Design review of a minibinder against an ISG15-like protein

The binder covers a face of an ISG15-like protein built from beta strands and their adjoining loops. Leucine, valine and methionine side chains form a hydrophobic patch there, bordered by polar and charged residues.

Target sequence: MELTITLLNGNSLPLTVQPHTTVGSLKSLIEEHFKVATTKQRLLGVNGSNISLSDDSKTLSDYGLHSGSKVMVLITEPAPIQVFLKNEKGQTHTYDVVPGETVTQFKAKVQNKEGVPANQQRLIHEGRQLEDCQTLEYYNIRNQSTIHLALRLRGG

Starting design, 89 residues: SGPLTRRFIQFFRVFLRAEGVPGAEEIVRRLKRFLRNMTGGLSDRAIRRHVRNFRRFLRANGLSAEHERILVLLFRIILRFKRAEAAAQ

The predicted pose of the binder on its target:
């Protein structure tokens, strides 16, 4: 079947797929062509009745898509997770973060809430010091993970 | 009311219908009025204000917090496209 994939900016792409192609496989094709991560995609099937293609394991025919159907791509953010930061004073605070957020971005949140300059923060998760250039996901930080804050001010 | 605005309205309508939001066409008519009444340009400060007003619009029309999160991101994306389009002129 041939689908028309449409993005908000007006870009359209005809894709030839099979009726048994899964929604997950379709998202992978869209990622390949438009460079939008599959986890950031929300797909809407457009026919007489509009339908969210929300189950990645279902096929396009399970959703009633056919040749000439249109699929609209909404770009979303992954849902935020909550992490705990145990600060240098022994207090624990909760932070809303997204897994693709960088350590640099997280340190800015800590500076805003805790008042500790980002360049003085040493963040530790499961024995590993977090490096600025990496994402929280790289360190396997997930919902309800605990991150420890230490200060860099050791004896000058 | 350029092509980007028409596409945003289309995506908004399709989303509401796909999610089963009651009164979708009435909400779309209200969205068209909301967009027509927007003023103040597309600076970073103006975009933050537009997004705040759009959140208020969505809440006034009974959209869930999950729907709000998705639609606000879509709205930010369209405003950034409109700003980039204007800069290319």
């Amino acid at each position: 079947m041939e689908l028309t994939i449409t993005l908000l900016n007006g870009n359209s792409l005809p894709l030839t797929v099979q009726p048994h192609t899964t929604v997950g496989s379709l998202k992978s094709l869209i990622e390949e062509h438009f460079k939008v991560a599959t986890t950031k995609q929300r797909l809407l099937g457009v026919n007489g009745s509009n339908i969210s293609l929300s189950d990645d394991s279902k096929t396009l025919s399970d959703y009633g898509l056919h040749s000439g159907s249109k699929v609209m791509v909404l770009i979303t953010e992954p849902a935020p997770i909550q992490v705990f930061l145990k600060n240098e004073k022994g207090q624990t605070h909760t932070y809303d973060v997204v897994p693709g957020e960088t350590v640099t971005q997280f340190k800015a949140k800590v500076q805003n809430k805790e008042g500790v300059p980002a360049n003085q923060q040493r963040l530790i998760h499961e024995g590993r010091q977090l490096e600025d250039c990496q994402t929280l996901e790289y360190y396997n930080i997930r919902n309800q993970s605990t991150i420890h804050l230490a200060l860099r001010l050791r004896g000058g | 009311s350029g092509p980007l605005t028409r596409r945003f309205i289309q995506f908004f309508r399709v989303f509401l219908r796909a999610e089963g939001v009651p009164g979708a066409e009435e909400i779309v008519r209200r969205l068209k009025r909301f967009l027509r009444n927007m003023t103040g340009g597309l600076s970073d400060r103006a975009i933050r204000r537009h997004v705040r007003n759009f959140r208020r619009f969505l809440r006034a029309n009974g959209l869930s917090a999950e729907h709000e999160r998705i639609l606000v991101l879509l709205f930010r994306i369209i405003l950034r496209f409109k700003r980039a389009e204007a800069a290319a002129q």

The patch includes the target's L8, L44, V46, M72 and L74, and the binder meets it with helices 1 and 4. Each trial ranks a variant against the parent, meaning the best design so far. All structures and binding outcomes here are computed predictions, and none is measured.

The first trial is E19Q in helix 1, where the binder's glutamate hydrogen bonds to target S52. In the prediction, this replacement seems to hurt binding badly. The variant has no dependable pose. Glutamine keeps the size of glutamate but drops its charge, which may matter with target R42 nearby.

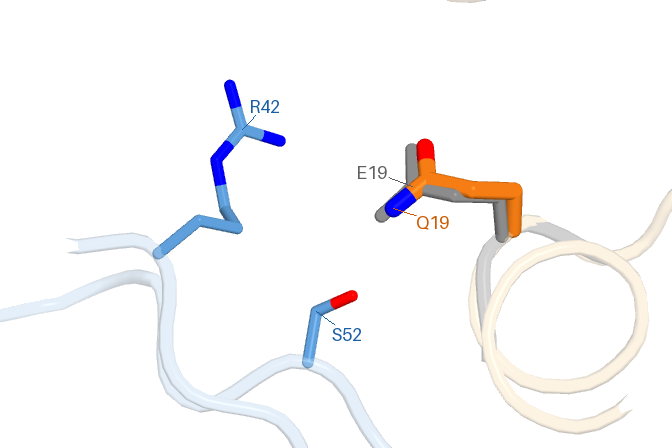
E19Q laid onto the parent's pose near target R42 and S52, with the old side chain gray, the new one orange and target residues blue. Each close-up shows one of several predicted models, with close polar atoms joined by dashes; the text counts only contacts that most of the models share.

I77F replaces a helix 4 isoleucine that rests against target L8 and I75. Modelling suggests poorer binding to the target. The new ring cannot be placed with confidence, though it may be too bulky for the space that isoleucine fills.

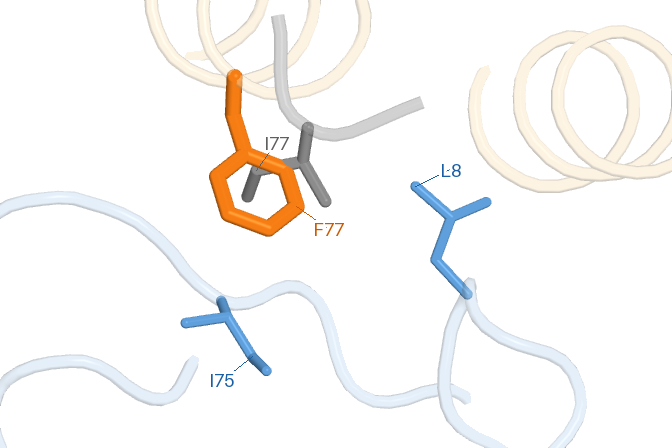
I77F beside target L8 and I75.

R69E reverses the charge of a helix 4 residue that has no consistent contact with the target. Introduced into this binder, it is a large predicted setback for binding. The pose is uncertain, and the parent's contacts do not explain the loss. Repulsion from nearby target E77 could contribute.

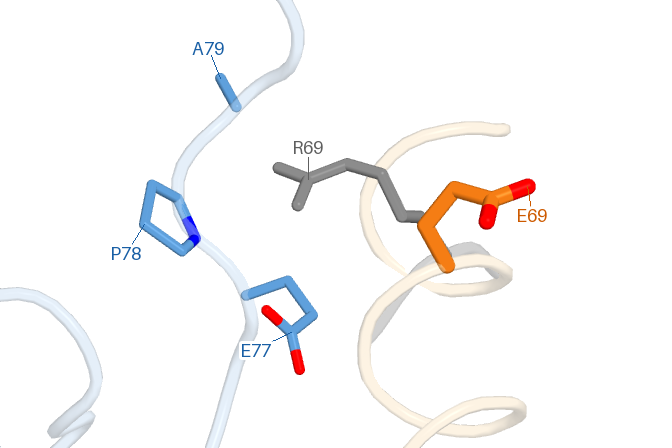
R69E laid onto the parent's pose near target E77, P78 and A79.

R7E changes a helix 1 arginine that hydrogen bonds to the backbone of target L8 and lies along L8, N9 and G10. The variant's affinity is estimated to be far lower than the parent's. No reliable arrangement emerges. Glutamate cannot donate a hydrogen bond to a backbone carbonyl, so it probably loses the hold on this turn.

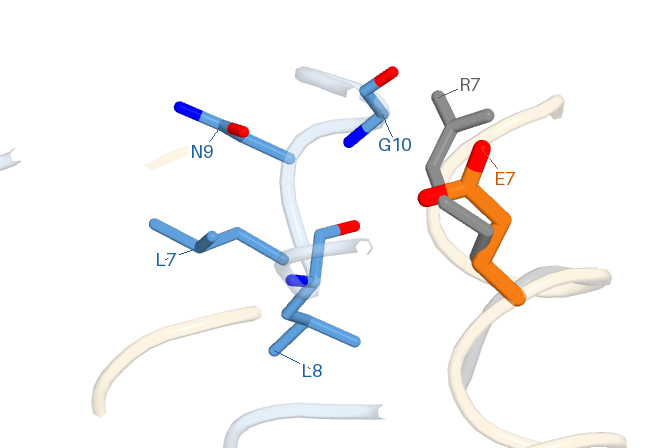
R7E laid onto the parent's pose along target L7, L8, N9 and G10.

R69P returns to the helix 4 arginine that lacks a steady partner. Set against the parent, the variant is predicted to be a weaker binder. Its placement is unresolved. Proline may disturb the helix, although the loss with glutamate as well suggests that the arginine itself is useful.

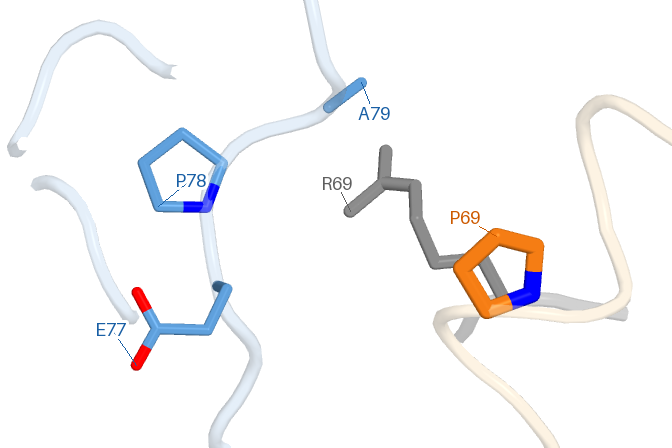
R69P near target E77, P78 and A79.

F11M/A18V alters helix 1, where F11 sits against target T6, L7, L8, M72 and L74, and A18 touches target N50 and I51. As modelled, the pair seems to hurt binding. No trustworthy contacts can be read. Methionine may cover the patch less well than a ring, or valine may crowd its site, but the trial cannot separate these effects.

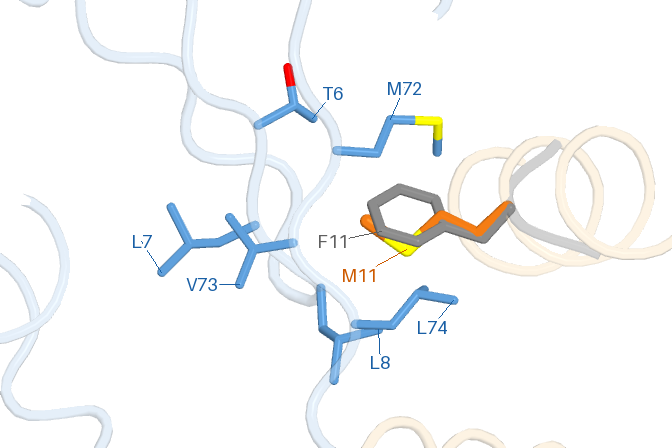
F11M, from F11M/A18V, among target T6, L7, L8, M72 and L74.

F11D puts aspartate in place of the same phenylalanine over target L8, M72 and L74. The calculation suggests much poorer binding. It gives no clear pose, but burying a short, charged side chain against hydrophobic residues is likely to be costly.

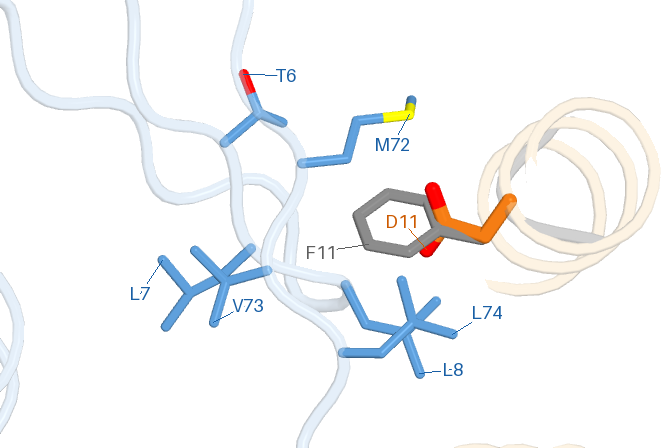
F11D laid onto the parent's pose over target L8, M72 and L74.

E19Y exchanges the binder's hydrogen bond partner for target S52 for a tyrosine. This replacement is a major computed setback for binding. The complex is poorly defined. Tyrosine can still form hydrogen bonds, so the missing charge and added bulk are plausible causes.

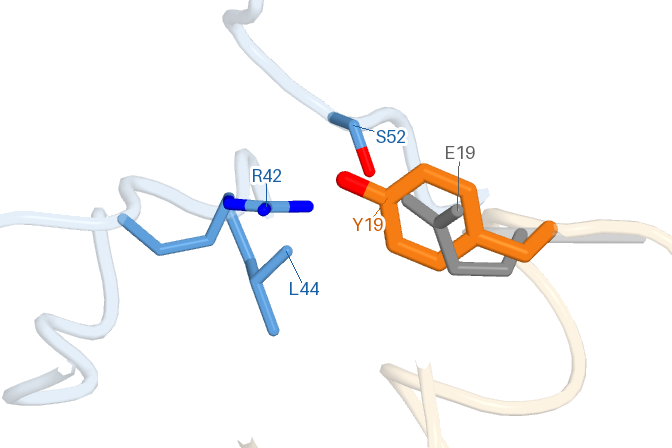
E19Y laid onto the parent's pose near target R42, L44 and S52.

E19D keeps the charge at that position while shortening the side chain that reaches target S52. Affinity is estimated to be lower than the parent's, a milder loss than with glutamine or tyrosine. The geometry is again uncertain, but the ranking suggests that both charge and reach count.

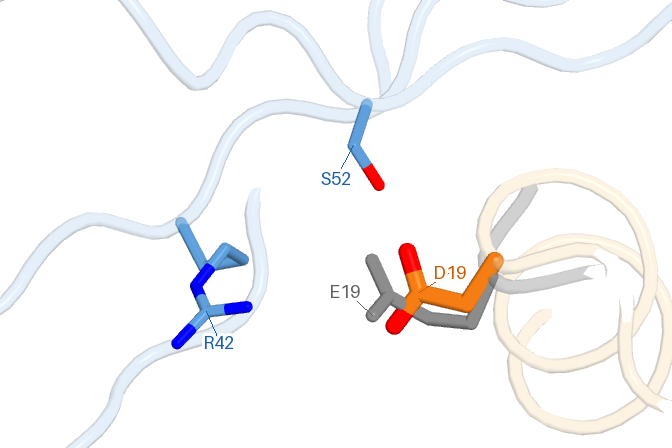
E19D laid onto the parent's pose near target R42 and S52.

A18E/E19R changes neighbouring binder residues, the alanine against target N50 and I51 and the glutamate bonded to target S52. The variant is expected to be a far weaker binder than the parent. It has no settled pose. Crowding at position 18 and repulsion between the new arginine and target R42 are both possible, and neither is isolated here.

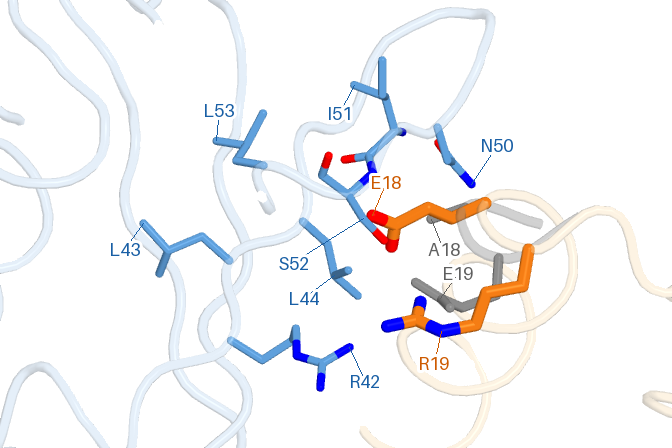
A18E/E19R laid onto the parent's pose near target R42, L44, N50, I51 and S52.

F11P replaces the binder's ring over target L8, M72 and L74 with proline. In the model it seems to hurt binding severely. Its contacts cannot be assigned. Proline probably gives up most of the ring's packing while also straining helix 1.

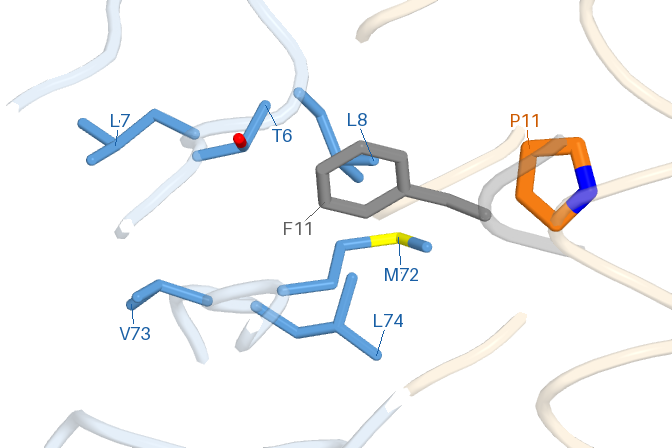
F11P facing target T6, L7, L8, M72 and L74.

A18V/F81D combines a replacement beside target N50 and I51 with one in helix 4, where F81 touches target N9. Computation suggests poorer binding. The pose is unreliable, and the loss cannot be assigned to either replacement. Valine at 18 also appears in F11M/A18V, but is not tested alone.

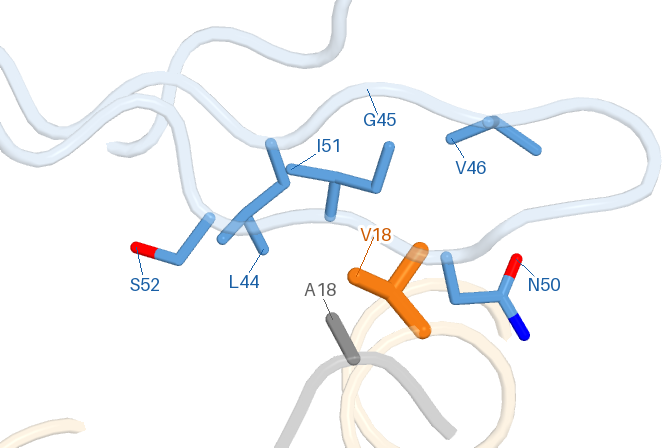
A18V, from A18V/F81D, near target L44, V46, N50 and I51.

A18L enlarges the binder's alanine against target N50 and I51, with no other change. Introduced alone, leucine is a large predicted setback for binding. No convincing complex is obtained. The likely reading is that helix 1 passes too close to this strand to admit a large side chain.

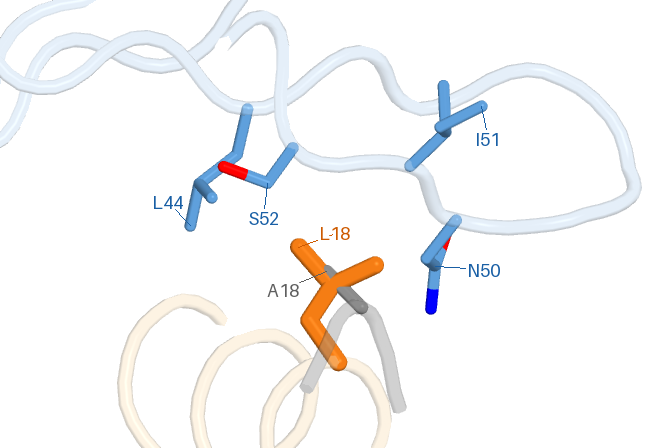
A18L beside target L44, N50, I51 and S52.

L73D replaces a helix 4 leucine that lies against target T76 and E77. The variant's affinity is estimated to be higher than the parent's, and it becomes the new parent. Binder D73 stays against target T76 and hydrogen bonds to it and to the backbone of E77, while binder R69 gains contact with target A79. This loop appears to suit a short hydrogen bond acceptor better than a hydrophobic group, despite its own acidic residue.

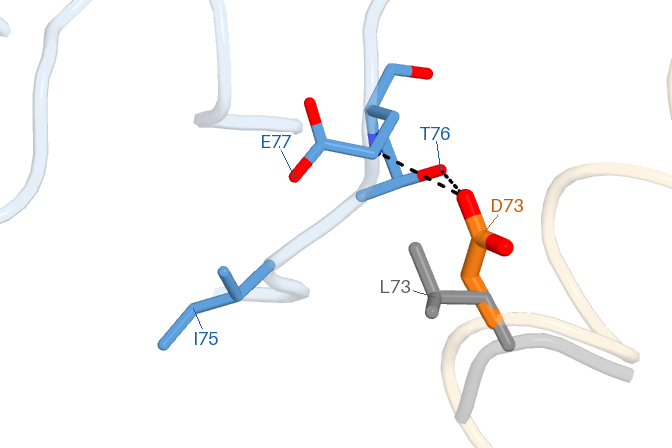
L73D beside target I75, T76 and E77.

F81L changes the helix 4 phenylalanine, which in this parent touches target L8 and N9. Set against the parent, the variant is a stronger predicted binder, and F81L is carried forward with L73D. Binder L81 touches only target N9, and binder R7 loses its contact with N9. These contacts do not explain the gain, though a smaller side chain may sit more easily beside the turn.

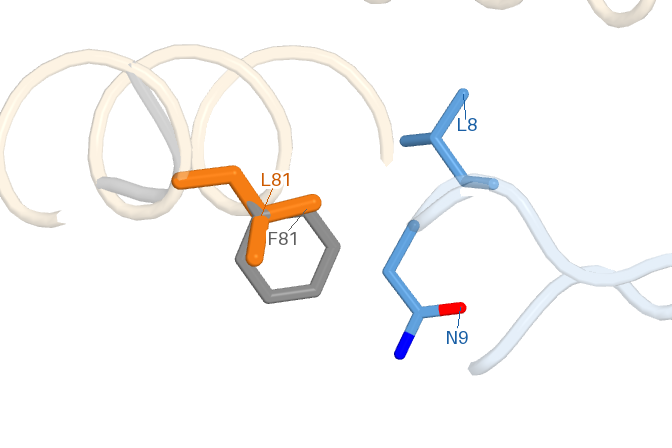
F81L near target L8 and N9, with the previous binder laid onto the new pose.

L4F/R7Q alters helix 1, where L4 only grazes target L8, and R7 bonds to the backbone of L8 and rests on target L8 and G10. By prediction, the pair seems to hurt binding greatly, and it is not kept. Binder F4 reaches target N9, while binder Q7 still touches target L8 but bonds to the backbone of L7 instead and leaves G10. Binder F11 also loses target T6. Loss of the arginine would fit the R7E result, but the new ring may share the blame.

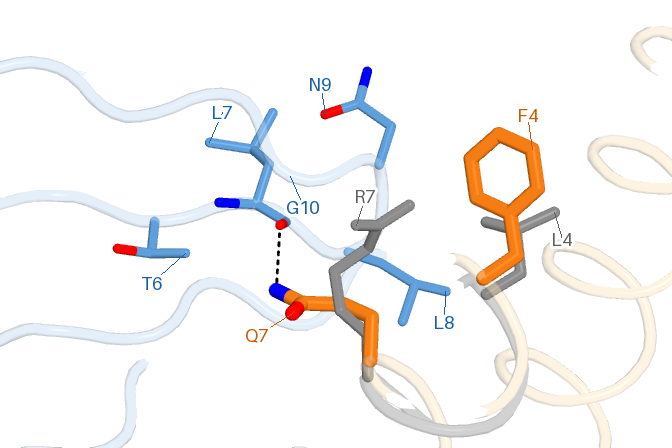
L4F/R7Q along target T6, L7, L8, N9 and G10.

F11I puts a branched aliphatic residue where the binder's ring spans target T6, L7, L8, M72 and L74. Modelling suggests much poorer binding, so the parent stands. Binder I11 keeps target L8, M72 and L74 but misses T6 and L7. Binder R7 and L74 also stop packing against target L8, and binder I77 loses target I75. Hydrophobicity alone seems insufficient, and the ring's shape may help seat both helices.

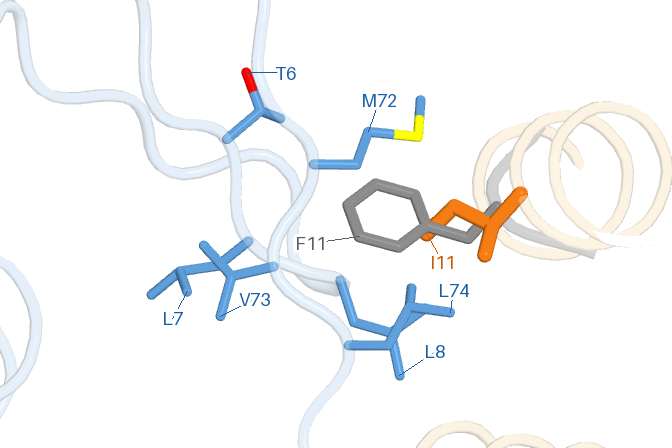
F11I among target T6, L7, L8, M72 and L74.

Q10E/R17Q changes helix 1 residues that touch target M72 and N50, respectively. Introduced into this binder, the pair is a predicted improvement for binding, and both replacements are kept. Binder E10 still lies against target M72, while binder Q17 keeps its contact with target N50 and adds a hydrogen bond to it. That bond may help, as might a negative charge near target K70, but neither replacement can be credited alone.

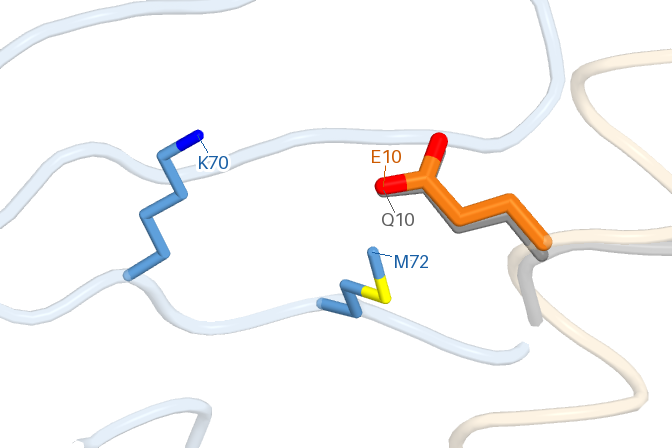
Q10E, from Q10E/R17Q, near target K70 and M72.

The best design overall is Q10E/R17Q/L73D/F81L. It is predicted to bind far better than the starting design, and its interface is modelled with confidence.

Final sequence: SGPLTRRFIEFFRVFLQAEGVPGAEEIVRRLKRFLRNMTGGLSDRAIRRHVRNFRRFLRANGLSAEHERILVDLFRIILRLKRAEAAAQ

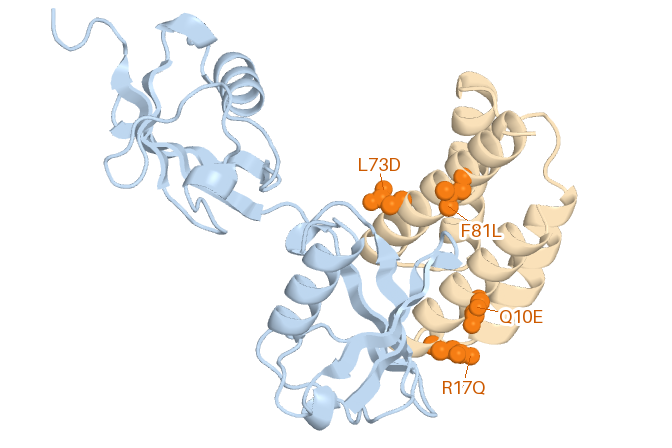
The whole final complex, with the target pale blue, the binder pale orange and the side chains that differ from the start as orange spheres.

Against this target, the predictions favor a closely fitted hydrophobic centre. Binder F11 carries it, covering target T6, L7, L8, M72 and L74, and aspartate, proline and isoleucine all fare much worse there. Isoleucine is preferred to phenylalanine at binder position 77, and the small alanine at 18 is preferred to leucine. Binder V14, F15, L74 and I78 complete the packing in the model, although no trial tests them.

Around that centre, the predictions favor specific polar partners. An arginine at binder position 7 holds the backbone of target L8. Position 19 calls for the charge and length of glutamate, which in the final model bonds to target S52 and joins binder E66 in forming salt bridges with target R42. An aspartate at 73 suits the target's T76 and E77 loop, and binder R69 is worth keeping, since it ends up bonded to the backbone of E77 despite having no steady contact at the start. Leucine is favored over phenylalanine at 81, and E10 with Q17 is favored as a pair. The changes to avoid are added bulk at 18 or 77, loss of the ring at 11, loss or reversal of charge at 7, 19 or 69, and proline within the contacting helices.